Client: The target is the UPF0102 protein TVNIR_2616 from Gammaproteobacteria, and the binder is an antibody Fv.

Target: MVLPALRGQAAEREAERFLERQGLGIVARNYRRPFGEIDLIAREGGVLVFVEVRKRSHRGFADGAESIDRRKCQRLRRTAAAYLQQTRWQGPVRFDVLVLDAGNRIEWLQDAIQEESW

Starting design: VH: EVQLVESGAEVKKPGASVKVSCKASGYTLTSDQSHWVRQAPGQRLEWMGWINMYFGNTKYSQKFQDRVTITRDTSASTAYMELSSLRSEDTAIYYCARLPGGIYDIDSTPKIQALQYWGQGTLVTVSS VL: QSALTQPASVSGSPGQSITISCTGTSSEDLNLDYVSWFQQHPGKAPKLMLYDVSKRPSGVSSRFSGSKSGNTASLTISGLQAEDEADYYCSSKSPLQYFVFGGGTKLTVL

How does the antibody sit?

Consultant: All structures and binding outcomes here are computed, not measured. With each chain numbered sequentially, heavy-chain Tyr104 and Ile106 in CDR-H3 pair backbones with target Ile106 and Asn104, while heavy-chain Asp107 forms salt bridges with target Arg17 and Arg21. CDR-H2 covers target Ala62, Leu109 and Asp111, and the light chain meets target Glu44 and Val47. Each round starts from the parent sequence, the best design so far.

Client: What's the binding outcome of heavy-chain T30P, S31T, F55L and T58D? Thr30 grazes target Phe61, Ser31 hydrogen-bonds to target Glu107, Phe55 covers target Leu109 and Ala112, and Thr58's backbone bonds to target Gln114.

Consultant: A predicted reduction. Both hydrogen bonds go and Leu55 makes little contact, probably outweighing Thr31's new packing against target Leu109.

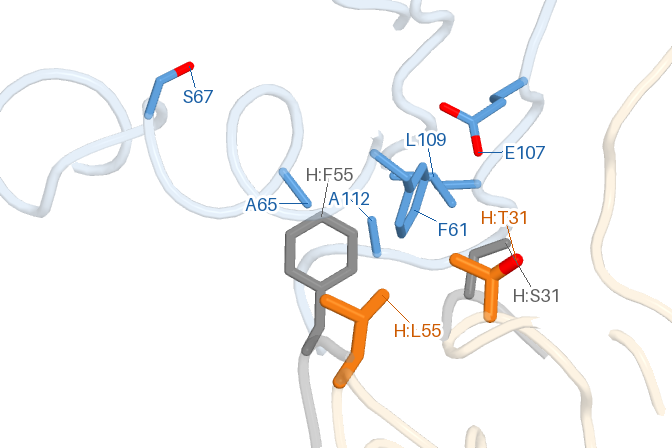
Heavy-chain F55L and S31T, with old side chains gray, new ones orange, and target residues, including Glu107 and Leu109, blue. Only one of the repeated predictions is pictured each time, with dashes for its possible hydrogen bonds; a bond that most other predictions lack is treated as absent in the text.

Client: Classify the effect of heavy-chain T58S, G101V, I103W and Y104D. Thr58 bonds to target Gln114, Gly101 skims target Glu107, Ile103 rests against target Phe61 and Arg105, and Tyr104 pairs with target Ile106.

Consultant: Predicted binding is greatly decreased. No reliable pose emerges, so contacts cannot explain why.

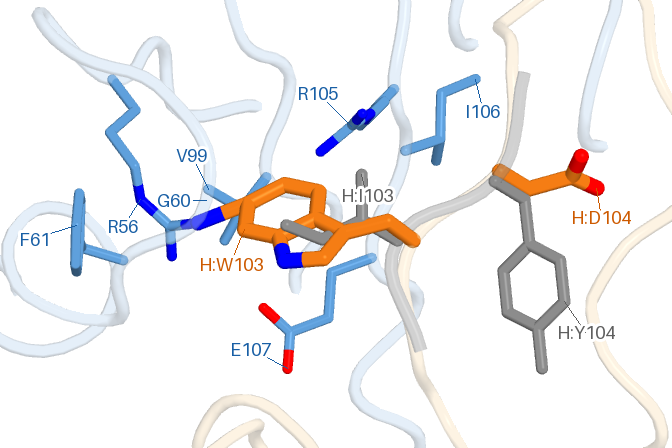
Heavy-chain I103W and Y104D near target Phe61, Arg105 and Ile106.

Client: Heavy-chain Ile106 nestles among target Glu14, Leu100 and Ile106, while heavy-chain Thr109 has no steady partner. Is the I106N, T109D variant a poorer binder than the parent sequence?

Consultant: Yes, far poorer in the prediction, with its placement uncertain. Losing nonpolar packing could matter, but neither swap is isolated.

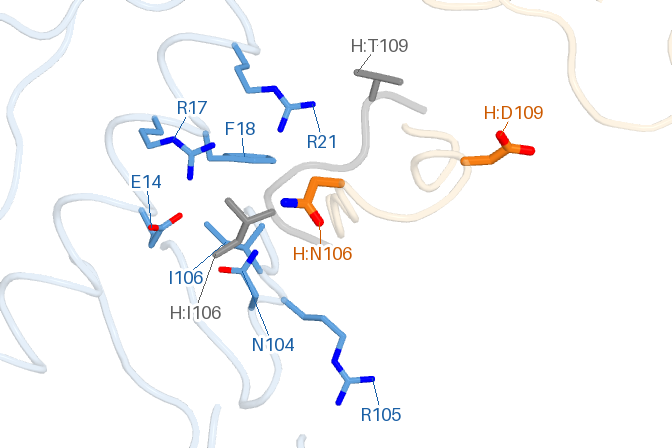
Heavy-chain I106N and T109D, overlaid on the parent pose near target Glu14 and Arg21.

Client: Are heavy-chain N57K and Y104P tolerated without loss of predicted affinity? Asn57 bonds to the backbone of target Asp111, and Tyr104 to that of target Ile106.

Consultant: No, much of it is lost. The pose is unresolved, though proline lacks an amide hydrogen and might disrupt backbone pairing.

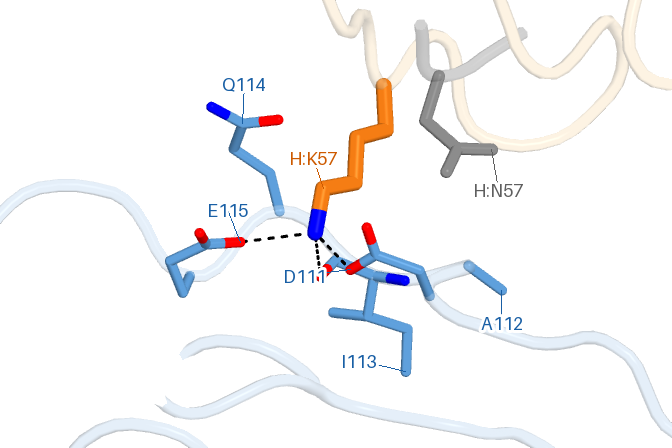
Heavy-chain N57K near target Asp111 and Ala112.

Client: What's the outcome of heavy-chain G102P with light-chain P95I? Gly102 brushes target Ile106 and Glu107. Pro95 lies against target Glu44 and Val47, its backbone bonding to target Arg94.

Consultant: A large predicted reduction, without a dependable structure. Replacing flexible glycine with proline may distort CDR-H3.

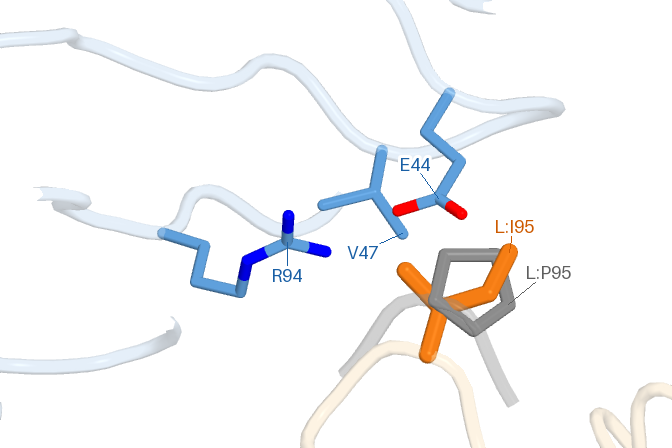
Light-chain P95I beside target Glu44, Val47 and Arg94.

Client: Classify light-chain K93Q with P95Y. Besides that same proline, this replaces a lysine that just reaches target Gln110.

Consultant: Computed binding is sharply decreased. The arrangement is too uncertain to suggest a cause.

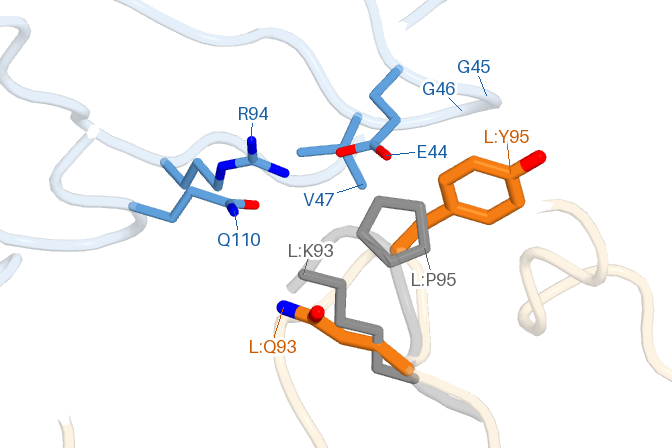
Light-chain P95Y and K93Q, overlaid on the parent pose near target Val47 and Gln110.

Client: Heavy-chain Ser31 hydrogen-bonds to target Glu107, and light-chain Asn31 to target Glu44. Does heavy-chain S31N with light-chain N31D make a poorer binder?

Consultant: Yes, a much poorer one is predicted. Aspartate might repel target Glu44, though there is no trustworthy pose to check.

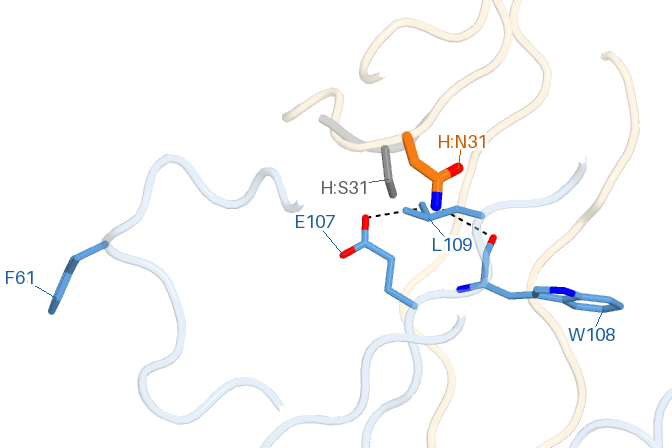
Heavy-chain S31N near target Glu107 and Leu109.

Client: Are heavy-chain F55Y, Y104S and D107Y tolerated alongside light-chain P95L? The old residues meet target Leu109, Ile106, the Arg17 and Arg21 pair, and Val47, respectively.

Consultant: No, expected affinity falls steeply, and the antibody has no clear placement. Removing Asp107's salt bridges is a plausible contributor.

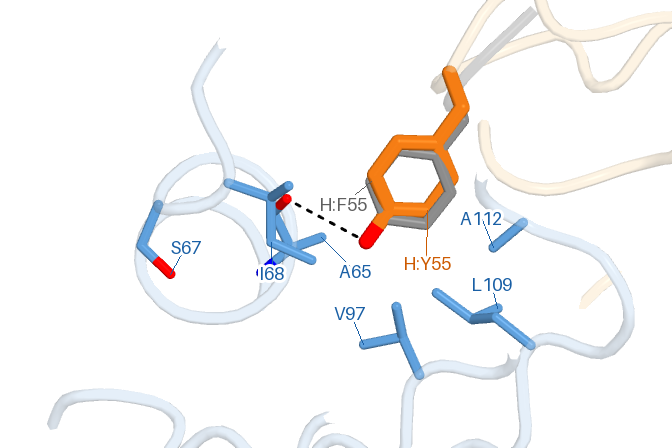
Heavy-chain F55Y near target Ala65, Leu109 and Ala112.

Client: What comes of heavy-chain S31Y, Y54R, T58L and Q113I? The first three positions hydrogen-bond to target Glu107, Ala62 and Gln114, while Gln113 grazes target Trp108 and Gln110.

Consultant: A reduction in predicted binding. Those bonds may be disturbed, but the geometry is unsettled.

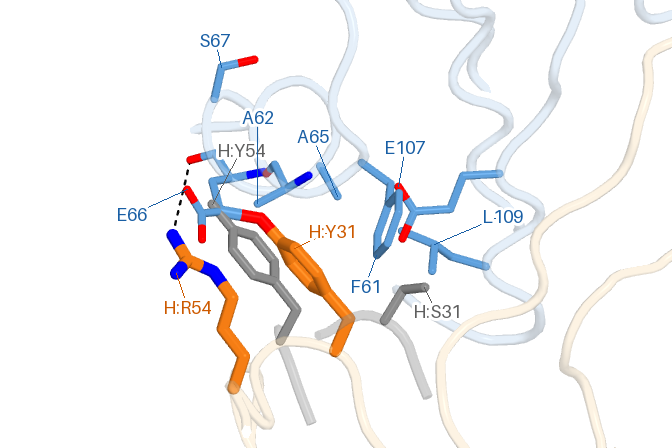
Heavy-chain S31Y and Y54R near target Ala62 and Glu107.

Client: Classify heavy-chain G101H with I106Q. Gly101 hardly reaches target Glu107, whereas Ile106 is extensively packed around target Glu14 and Leu100.

Consultant: Essentially unchanged in predicted binding, so the parent sequence stays. His101 hydrogen-bonds to target Glu107, while Gln106 keeps the backbone pairing with target Asn104 but sheds most packing. Gain and loss may cancel.

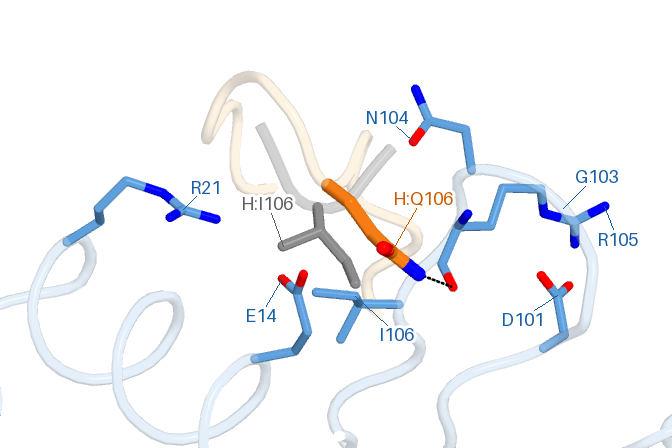
Heavy-chain I106Q near target Glu14 and Asn104.

Client: Does heavy-chain D105Y with light-chain P95V give a poorer binder? Asp105 lightly touches target Asn104 and Arg105, and Pro95 sits against target Glu44 and Val47.

Consultant: Yes, poorer as modelled. With no convincing pose, the reason remains open.

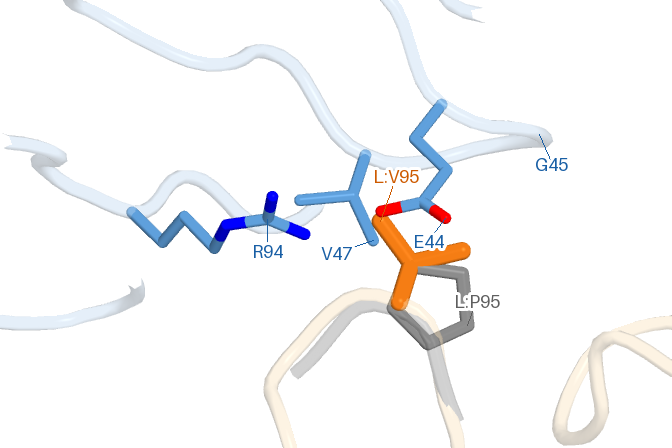
Light-chain P95V, overlaid on the parent pose beside target Glu44 and Val47.

Client: Are heavy-chain F55L, G101S, Y104W and D105S tolerated? Phe55 covers target Leu109 and Ala112, Tyr104 pairs with target Ile106, and the others make only glancing contact.

Consultant: Yes, with predicted affinity about unchanged, though they aren't carried forward. Leu55 keeps that packing. Trp104 keeps the pairing and adds contact with target Phe18, Gln22 and Trp108, but heavy-chain Tyr54 loses its bond to target Ala62, perhaps offsetting this.

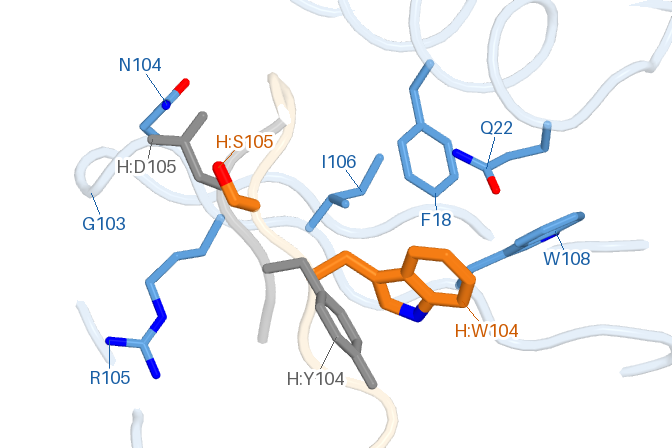
Heavy-chain Y104W and D105S near target Phe18, Asn104 and Trp108.

Client: What's the outcome of just heavy-chain F55Y and light-chain P95L, at the target Leu109 and Val47 patches respectively?

Consultant: A predicted improvement, and this becomes the parent sequence. Tyr55 stays against target Leu109 and hydrogen-bonds to target Glu107, as its added hydroxyl would allow. Leu95 preserves proline's contacts, and heavy-chain Gly102 gains backbone pairing with target Trp108. These bonds may outweigh those lost by heavy-chain Tyr54 and Asn57. Both swaps also appear in round eight, which implicates heavy-chain Y104S, D107Y or both in that loss.

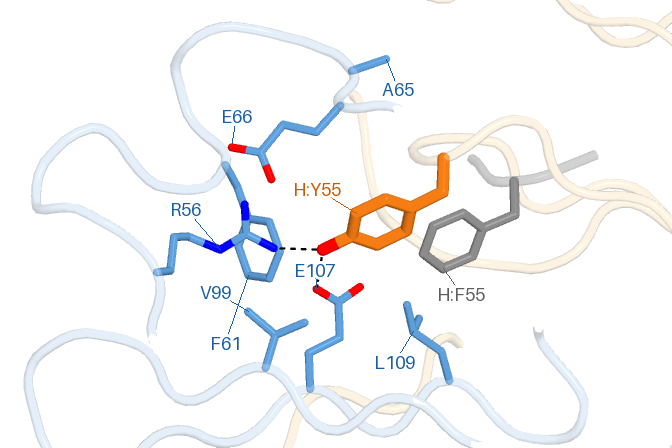
Heavy-chain F55Y near target Glu66, Glu107 and Leu109.

Client: Classify heavy-chain G56R, T58K, I103Q and Y104V. In this parent, Gly56 has no steady partner, Thr58 grazes target Gln114, and Ile103 meets target Phe61 and Glu107. Tyr104 lies against target Phe18 and Trp108 while pairing with target Ile106.

Consultant: Predicted binding is increased, and all four carry forward. Gln103 hydrogen-bonds to target Asp101, which may help, while Arg56 and Lys58 make scant contact. Val104 retains only the backbone pairing, suggesting the ring is dispensable. Heavy-chain Gly102 trades its bond to target Trp108 for one to target Glu107.

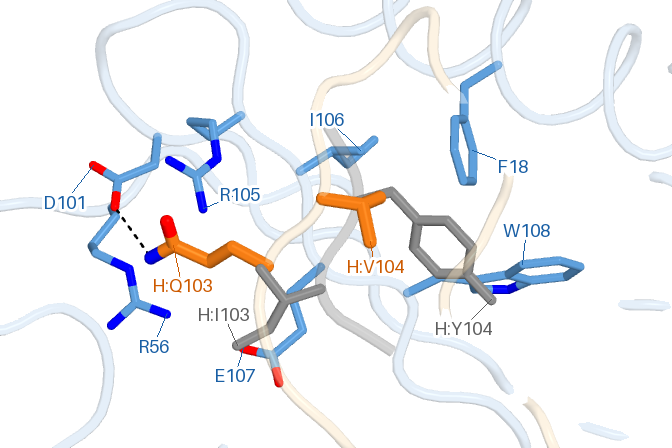
Heavy-chain I103Q and Y104V near target Asp101, Arg105 and Ile106.

Client: Is the heavy-chain N57S, G101N, Q103I, T109D variant a poorer binder? Asn57 touches target Ala112, Gly101 skims target Glu107, Gln103 bonds to target Asp101, and Thr109 remains unengaged.

Consultant: No, it is predicted to bind better and becomes the parent sequence. Ser57 keeps its contact, Asn101 bonds to target Trp108's backbone, and Ile103's backbone bonds to target Arg105. Asp109 forms a salt bridge with target Arg21, and heavy-chain Lys111 engages target Gln22 and Trp108. The added polar contacts probably help together. T109D's presence here hints that I106N is the trouble in round three, though the background differs.

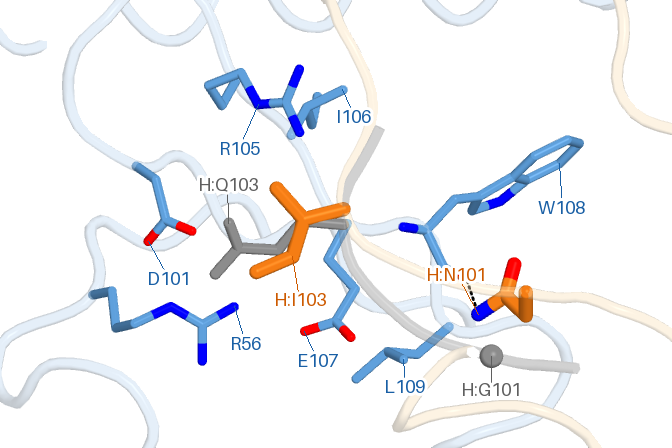
Heavy-chain Q103I and G101N near target Arg105, Glu107 and Trp108.

Client: Are heavy-chain Y55N, D107E and D109Q tolerated with light-chain D29E? Tyr55 now bonds to target Arg56 and Glu107, Asp107 and Asp109 pair with target Arg17 and Arg21, and Asp29 brushes target Val47 and Pro92.

Consultant: No, predicted affinity drops heavily, so the parent sequence stands. All four replacements make only faint contact. Losing the tyrosine's interactions and the salt bridges is the likely cause. Even glutamate, with aspartate's charge but a longer side chain, doesn't hold the bridge here.

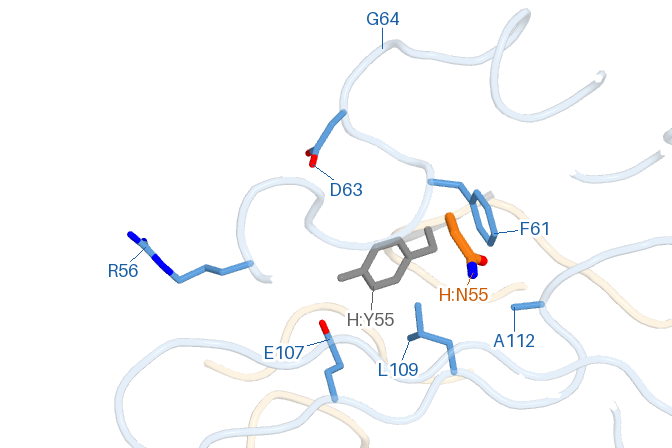
Heavy-chain Y55N near target Arg56, Glu107 and Leu109.

Client: Which design is best overall?

Consultant: The one from round fifteen, predicted to bind far better than the start. It carries heavy-chain F55Y, G56R, N57S, T58K, G101N, Y104V and T109D, plus light-chain P95L.

Final design: VH: EVQLVESGAEVKKPGASVKVSCKASGYTLTSDQSHWVRQAPGQRLEWMGWINMYYRSKKYSQKFQDRVTITRDTSASTAYMELSSLRSEDTAIYYCARLPNGIVDIDSDPKIQALQYWGQGTLVTVSS VL: QSALTQPASVSGSPGQSITISCTGTSSEDLNLDYVSWFQQHPGKAPKLMLYDVSKRPSGVSSRFSGSKSGNTASLTISGLQAEDEADYYCSSKSLLQYFVFGGGTKLTVL

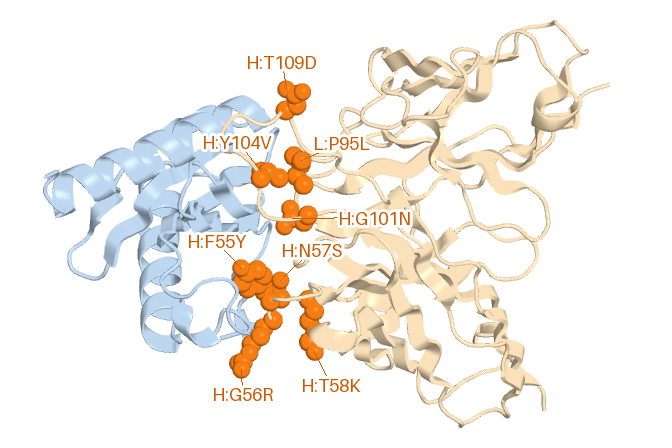
The final complex, with the target pale blue, the binder pale orange, and side chains that differ from the start as orange spheres.

Client: What does this target want from a binder?

Consultant: The predictions favor a CDR-H3 whose heavy-chain positions 104 and 106 pair backbones with target Ile106 and Asn104. Valine suffices at the first, and isoleucine adds packing at the second. They favor aspartates at heavy-chain 107 and 109 facing target Arg17 and Arg21, and asparagine at heavy-chain 101 reaching target Trp108's backbone.

In CDR-H2, they favor heavy-chain Tyr55, offering a ring to target Leu109 and a hydroxyl to target Glu107, with heavy-chain Lys59 opposite target Asp111. Light-chain leucines at 95 and 96 suit the patch around target Val47.

Because the swaps come in groups, the cautions are tentative. The predictions lean against proline at heavy-chain 102 or 104, replacing heavy-chain Ser31 or Asp107, an acid facing target Glu44, and isoleucine, valine or tyrosine at light-chain 95.